# Designing a minibinder for the thioesterase PaaI

How does a small protein grip a surface where nonpolar side chains lie scattered among charged and polar ones? This site on PaaI, a hydroxyphenylacetyl-CoA thioesterase from Gammaproteobacteria, presents that problem across its β-strands, a helical patch and an acidic loop. A binder must cover exposed hydrocarbon while compensating any polar group it takes away from water.

Target sequence: MDTEALYKSDPALKILGIQLISIGSGRAEMTMTVTPEMNNAYGICHGGYIFTLADSAFAYACNSYDFDAVAQTCTIDYMRPGKTGSLLTAVAEQKSQGRLTGLYDITISDEDQKIIAFFRGKSFRV

Starting binder, 74 residues: MTLRELIAAYFQARKKNGGRLNSPAKRLLLAVFKEYREEVEKDPSAKEKGQAEAKRLKKKVLGPKAKHIYLNLD

The two are predicted to dock like this:
């Protein structure tokens, strides 16, 4: 997969300000600054945006190889609120890879390394 | 700190931590994005300069083989 071409053509990342900052060998690092427009009714980052950040890191990690993969199953556990102005970082790491399926853990943390969420993705090779 | 100094500090922090993000690198990255956006807001021509400085400083601090690490300014 040509990850730079994929990144340039991903309008959801541009809208959300999600930045790819490292990729290779089943690993990806992506960031998103929490804007006021991302807040839910409680004044903290809406979980859907945190999910999108994690899902993006997952997608780039599983497509960091010379084969293409798509998401099959994704789960997320929210641990702490994402505060407005914080830089959220998603680090995706491959944990297992079979012939067709891969398993990835994605940890989302803020700039003080406080854990915001844990995400687990199961990829399927296409 | 100037945008140039922040970018250099960010790459230096990553180099010191084996290319991995730690709290100092994350805080510097947040500061880089904030300063870049403020500079471009005041003077849109700063966008091209900032992008060029990010590429130059990455190469200078991390070396030409650090192709897996990015700093995309807009």
């Amino acid at each position: 997969m040509d990850t730079e071409a994929l990144y340039k053509s991903d309008p959801a990342l541009k809208i959300l300000g999600i930045q790819l900052i490292s990729i290779g060998s089943g690993r990806a690092e992506m960031t998103m600054t929490v804007t006021p427009e991302m807040n839910n009714a409680y004044g903290i980052c809406h979980g859907g945006y945190i999910f999108t950040l994690a899902d993006s890191a997952f997608a780039y990690a599983c497509n960091s190889y010379d084969f293409d993969a798509v998401a099959q199953t994704c789960t997320i556990d929210y641990m702490r609120p994402g505060k407005t102005g914080s830089l959220l970082t998603a680090v995706a790491e491959q944990k297992s890879q079979g012939r067709l399926t891969g398993l990835y853990d994605i940890t989302i943390s803020d700039e003080d390394q406080k854990i915001i969420a844990f995400f687990r993705g199961k990829s399927f090779r296409v | 700190m100037t945008l140039r100094e922040l970018i250099a500090a960010y790459f230096q922090a990553r180099k010191k931590n084996g290319g991995r993000l730690n709290s100092p690198a994350k805080r510097l990255l947040l500061a880089v994005f904030k300063e870049y956006r403020e500079e471009v807001e005041k003077d849109p021509s700063a966008k091209e300069k900032g992008q060029a400085e990010a590429k130059r400083l990455k190469k200078k601090v991390l070396g030409p083989k650090a192709k897996h690490i990015y700093l995309n300014l807009d």

All structures and outcomes here are computed, and none is measured.

In the starting model, the binder's second helix lies across the strands and reaches the acidic loop, while its C-terminal loop pairs backbone to backbone with target Ile21 and Ile23. Each trial mutates the parent sequence, meaning the best binder so far, and only improvements are carried forward.

## Trial 1: Asn72Ile

When Asn72Ile is applied, binding is predicted to strengthen greatly. In the C-terminal loop, asparagine rests against target Tyr7 and makes a backbone hydrogen bond to target Gln19. Isoleucine loses that bond but touches both target Glu4 and Tyr7, suggesting that a compact nonpolar group suits this helical patch. Ile72 joins the parent sequence.

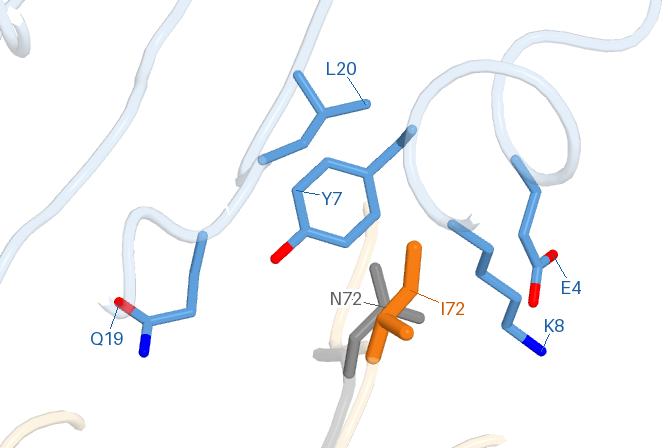
Asn72Ile, with the old side chain gray, the new one orange, and target residues including Glu4, Tyr7 and Gln19 blue. Each close-up shows one of several predicted models, with close polar atoms joined by dashes; a bond that most other predictions lack is treated as absent in the text.

## Trial 2: Tyr70His

Tyr70His, placed in the parent sequence, seems unfavorable to predicted binding. Tyrosine in this loop lies against target Thr3, Leu20, Ile21 and Ile23. Histidine keeps only the packing and backbone pairing with target Ile21, so its smaller, more polar ring probably covers the patch less well.

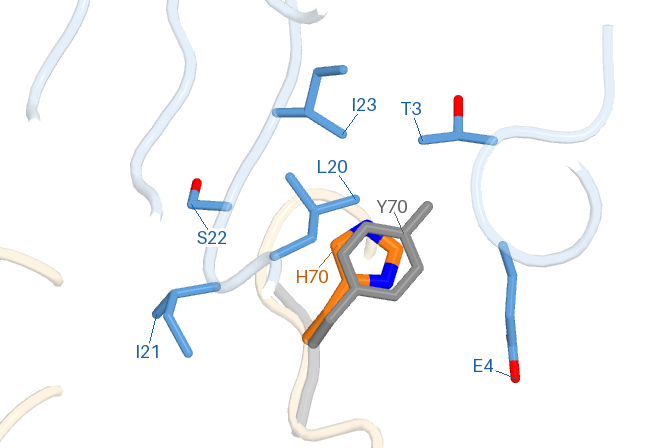
Tyr70His beside target Thr3, Leu20, Ile21 and Ile23.

## Trial 3: Leu30Tyr, Phe33Asn and Tyr70Gln

Together, Leu30Tyr, Phe33Asn and Tyr70Gln leave computed affinity far lower. In the parent sequence, Leu30 and Phe33 of the second helix both meet target Leu87, while Tyr70 covers its nonpolar patch. The variant cannot be placed reliably on the target, so lost packing is only a plausible explanation.

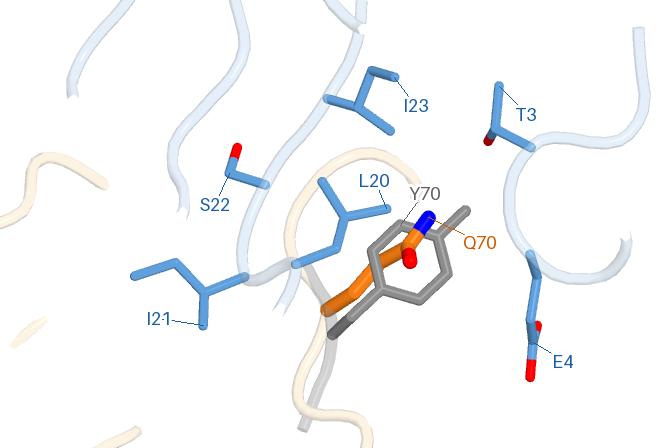
Tyr70Gln with target Leu20, Ile21 and Ile23.

## Trial 4: Ser23Thr, Lys26Trp and Leu30Tyr

The predicted consequence of Ser23Thr, Lys26Trp and Leu30Tyr is a large loss in complex formation. Beforehand, Ser23 hydrogen-bonds to the backbone of target Glu111, Lys26 bonds to target Ser109, and Leu30 touches target Leu87. Bulkier groups may crowd this face of the second helix, but no dependable binding geometry emerges to confirm it.

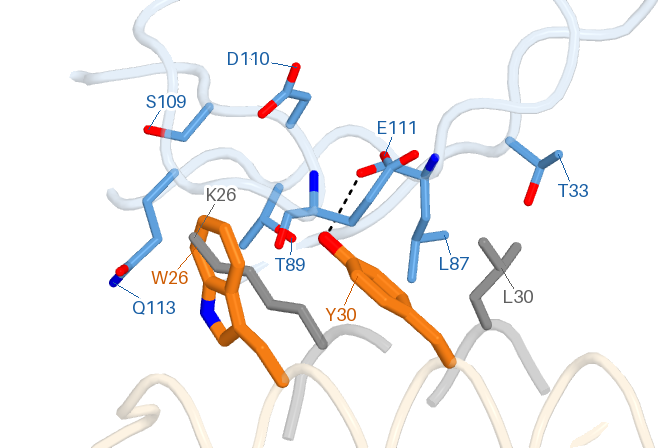
Lys26Trp and Leu30Tyr near target Leu87, Ser109 and Glu111.

## Trial 5: Leu21Lys, Ser23Asp and Arg27Met

Leu21Lys, Ser23Asp and Arg27Met are expected to make a much worse binder. Loop position 21 loses its contact with target Glu29, position 23 its hydrogen bond to target Glu111, and position 27 its salt bridge to target Asp112. Adding negative charge and removing positive charge beside an acidic loop is probably costly, though the effects are not separated.

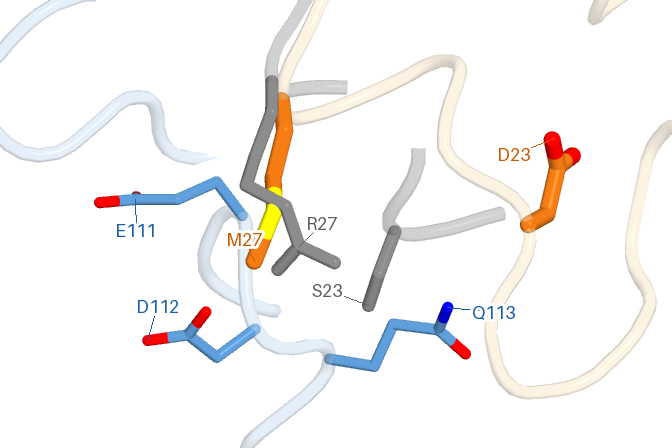
Arg27Met and Ser23Asp facing target Glu111, Asp112 and Gln113.

## Trial 6: Arg27Lys, Lys55Tyr and Ile72Tyr

The binding prediction for Arg27Lys, Lys55Tyr and Ile72Tyr is a loss. Lys27 preserves the salt bridge, and position 55 in the third helix gives up only a glancing contact with target Glu4. Tyr72 adds packing against target Lys8 and hydrogen bonds to target Glu4 and Gln19. These richer contacts do not explain the decline.

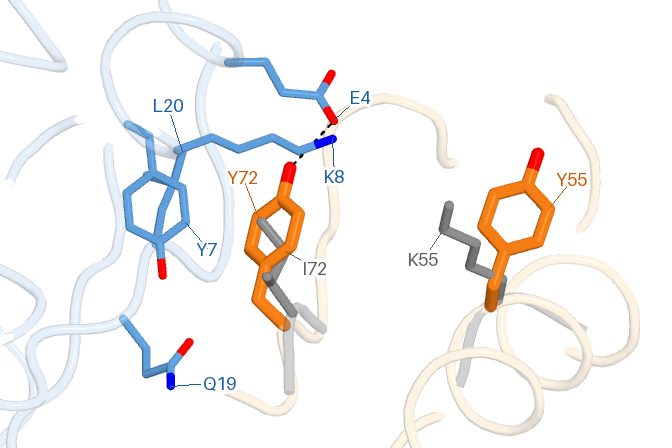
Ile72Tyr and Lys55Tyr with target Glu4, Tyr7, Lys8 and Gln19.

## Trial 7: Arg14Met

With Arg14Met applied, modelled binding weakens. Arginine in the first helix forms a salt bridge with target Glu29, whereas uncharged methionine only grazes target Ile21. Losing the charge pair is a likely cause, although some packing by the second helix also disappears.

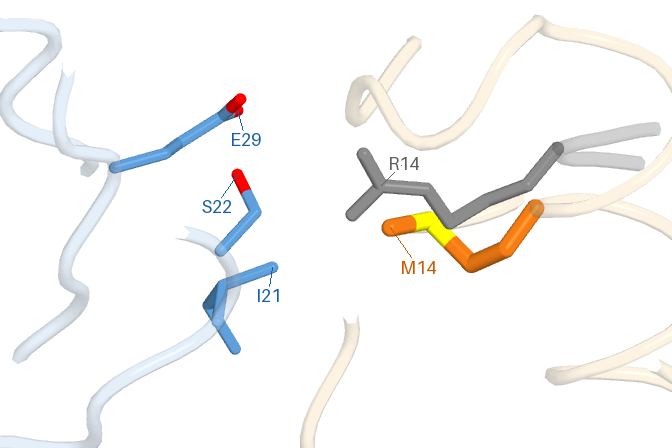
Arg14Met near target Ile21 and Glu29.

## Trial 8: Leu21Glu, Ser23Glu and His68Arg

Leu21Glu, Ser23Glu and His68Arg appear strongly unfavorable to computed binding. Glu21 still touches target Glu29, and Arg68 retains the loop's backbone pairing with target Ile23. Glu23, however, loses serine's hydrogen bond and brings a negative charge close to target Asp112, making repulsion one possible contributor.

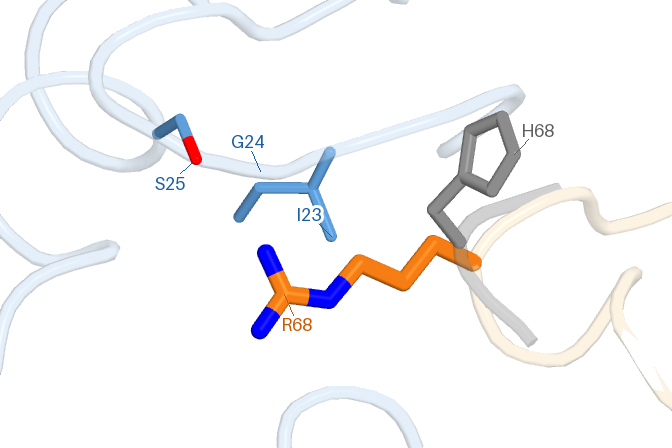
His68Arg alongside target Ile23, Gly24 and Ser25.

## Trial 9: Arg14Met, Phe33Asn and Ala52Arg

It would seem that Arg14Met, Phe33Asn and Ala52Arg leave predicted affinity higher. Position 33 exchanges packing against target Gln19 and Leu87 for a hydrogen bond to that glutamine, a natural pairing of amides. Met14 again forfeits the salt bridge, and position 52 in the third helix has no lasting target contact before or after.

Since Arg14Met alone fares worse, one or both companions presumably compensate, but neither is isolated. All three enter the parent sequence.

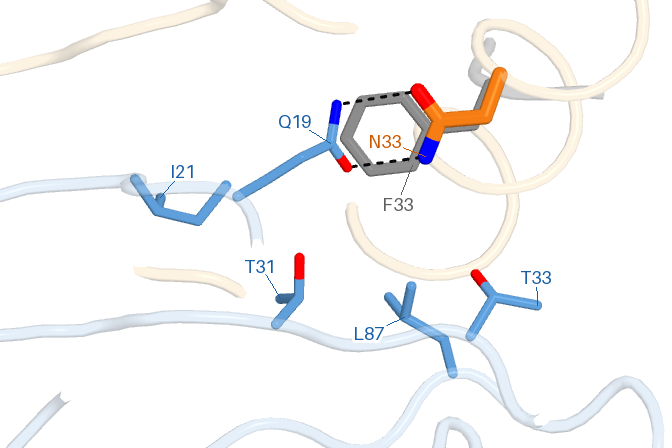
Phe33Asn beside target Gln19 and Leu87.

## Trial 10: Arg20Gln, Asn22Leu and Lys26Leu

For Arg20Gln, Asn22Leu and Lys26Leu, the computed result is a steep loss of binding. Loop residues Arg20 and Asn22 originally touch target Arg27 and, faintly, target Gln113. Lys26 lays its hydrocarbon stem across target Leu87, Thr89 and Glu111 and hydrogen-bonds to target Ser109, Gln113 and the Asp110 backbone. Leucine's side chain cannot supply those bonds, which may matter, but the variant's placement is too uncertain to tell.

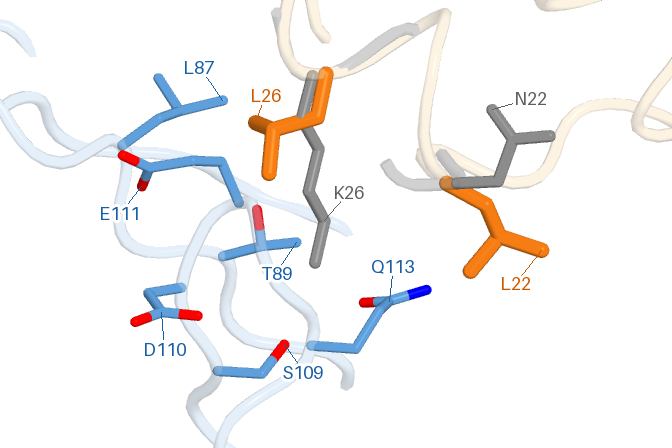
Lys26Leu and Asn22Leu, laid onto the earlier design's pose, near target Ser109, Asp110 and Gln113.

## Trial 11: Leu21Phe

Leu21Phe is predicted to give a far worse binder. Leucine sits against target Ile21 and Glu29, with a backbone hydrogen bond to the latter. Phenylalanine reaches further, to target Thr31, Leu87 and Thr89, but that bond disappears, as do those from Lys26 to target Ser109 and Asp110. The ring may gain its contacts by unsettling its neighbors.

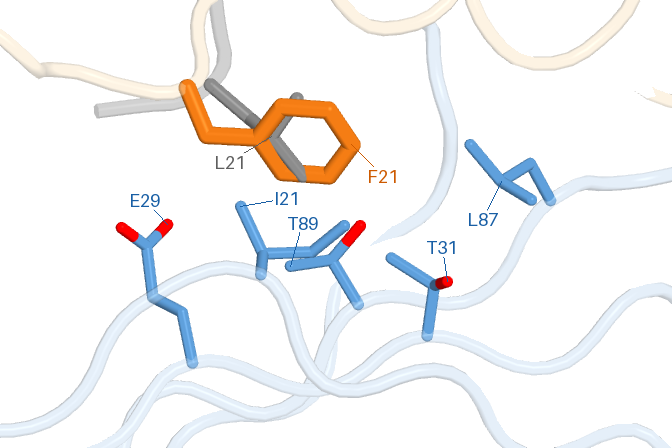
Leu21Phe among target Ile21, Glu29, Thr31, Leu87 and Thr89.

## Trial 12: Leu29Ile

When Leu29Ile is introduced, binding is expected to weaken. This second-helix position keeps its contact with target Leu87 and trades target Thr31 for Ile21. That exchange offers no clear explanation, although isoleucine's branch near the backbone generally suits helices less well.

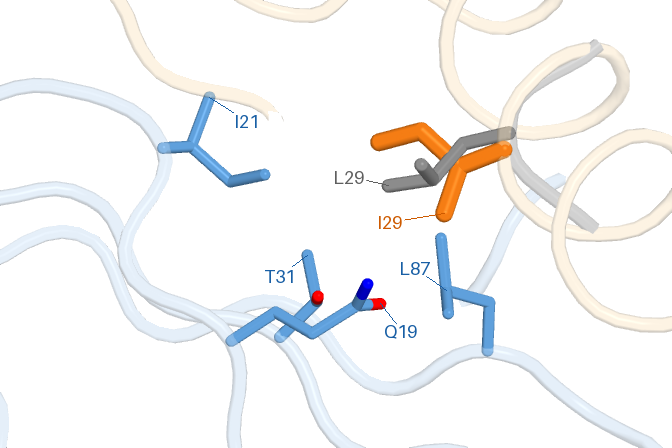
Leu29Ile with target Ile21, Thr31 and Leu87.

## Trial 13: Leu30Met

Leu30Met, placed in the parent sequence, seems favorable to predicted binding. Both side chains rest on target Leu87 and Glu111, while neighboring binder Leu29 loses touch with target Thr31. The contacts do not explain the gain, but flexible, unbranched methionine may fit the same surface more comfortably. Met30 is carried forward.

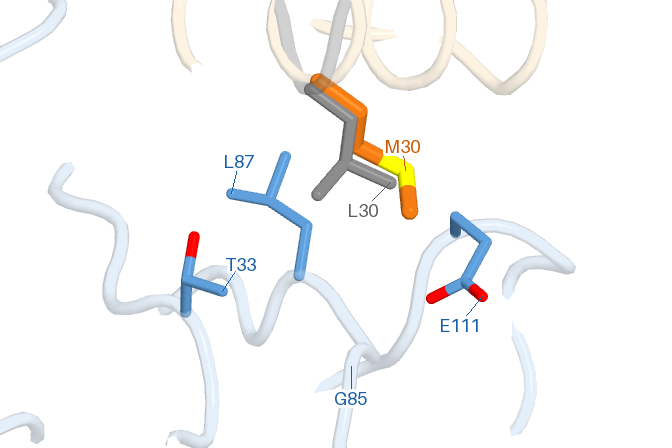
Leu30Met beside target Leu87 and Glu111.

## Trial 14: Ser23Glu

Ser23Glu leaves modelled affinity much lower. Serine's hydrogen bond to the backbone of target Glu111 gives way to a carboxylate near target Asp112. Because this mutation now stands alone, it supports the inference that an acid at position 23 also contributes to the losses in trials 5 and 8.

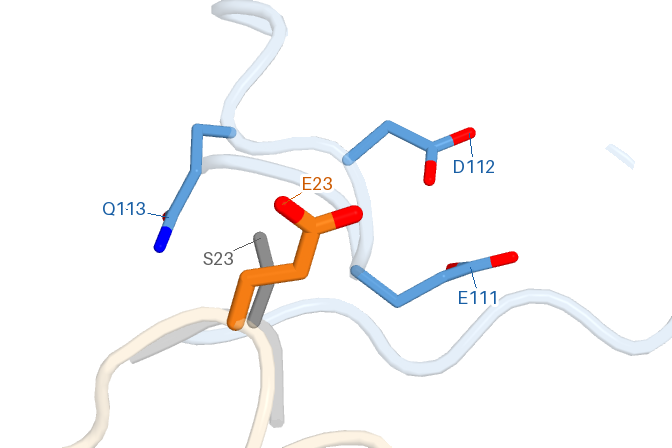
Ser23Glu facing target Glu111, Asp112 and Gln113.

## Trial 15: Leu21Tyr

The expected consequence of Leu21Tyr is a large loss of binding. Tyrosine keeps target Ile21 and reaches target Thr31 and Thr89, but abandons both the packing and the backbone bond with target Glu29. Binder Lys26 also loses contact with target Leu87. As with phenylalanine, an aromatic ring seems too bulky for this loop position.

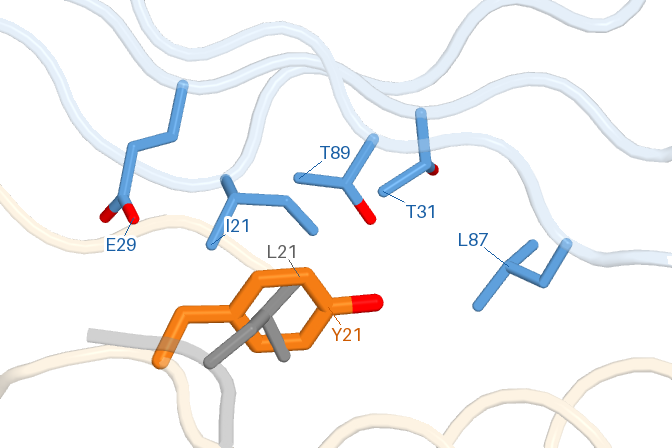
Leu21Tyr among target Ile21, Glu29, Thr31 and Thr89.

## Trial 16: Arg20Thr, Arg27Lys and Leu29Met

The binding prediction for Arg20Thr, Arg27Lys and Leu29Met is a large loss. Thr20 removes a like-charge pairing with target Arg27 but now scarcely reaches it. Lys27 keeps the salt bridge, and Met29 adds target Ile21 to its contacts. Elsewhere, Asn33 loses its bond to target Gln19 and Ile72 its contact with target Glu4. These scattered losses may add up, with no single mutation identifiable as the cause.

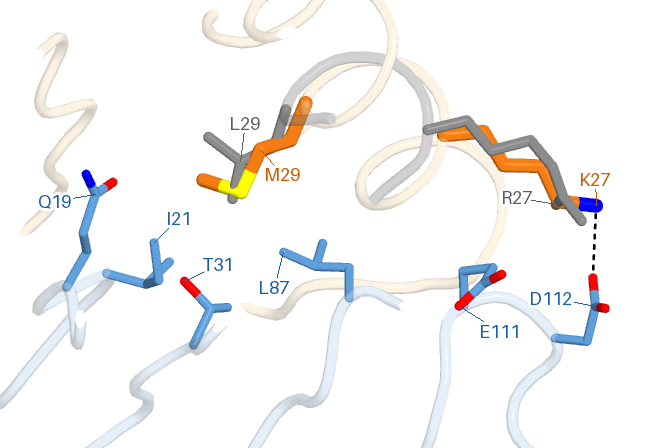
Leu29Met and Arg27Lys with target Ile21, Leu87 and Asp112.

## The resulting design

The best design comes from trial 13 and carries Arg14Met, Leu30Met, Phe33Asn, Ala52Arg and Asn72Ile. It is predicted to bind far better than the starting binder.

Final sequence: MTLRELIAAYFQAMKKNGGRLNSPAKRLLMAVNKEYREEVEKDPSAKEKGQREAKRLKKKVLGPKAKHIYLILD

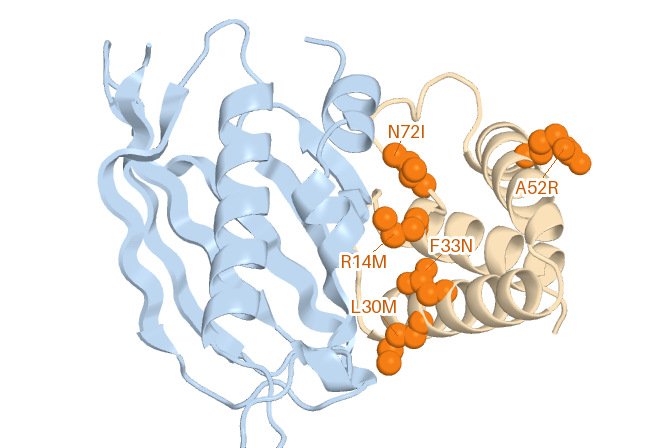
The final complex, with the target pale blue, the binder pale orange and side chains that differ from the start as orange spheres.

## What this target wants from a binder

In the binder's C-terminal loop, the predictions favor isoleucine at 72 against target Glu4 and Tyr7, and tyrosine at 70 over target Leu20, Ile21 and Ile23. Positions 68 and 70 supply backbone pairing with the strand.

Along the second helix, they favor leucine at 29 and methionine at 30 over target Leu87. Toward the acidic loop, the preferred design has a small hydrogen-bonding serine at 23, lysine at 26 and a salt-bridging arginine at 27. Asparagine at 33 bonds to target Gln19, though the evidence for positions 26, 27 and 33 comes only from combined mutations.

The predictions argue against an acid at binder position 23, an aromatic ring replacing Leu21, a smaller polar residue at 70, and removing the Arg14 salt bridge on its own. Overall, they favor side chains that match the local shape and charge, even over ones that touch more of the target.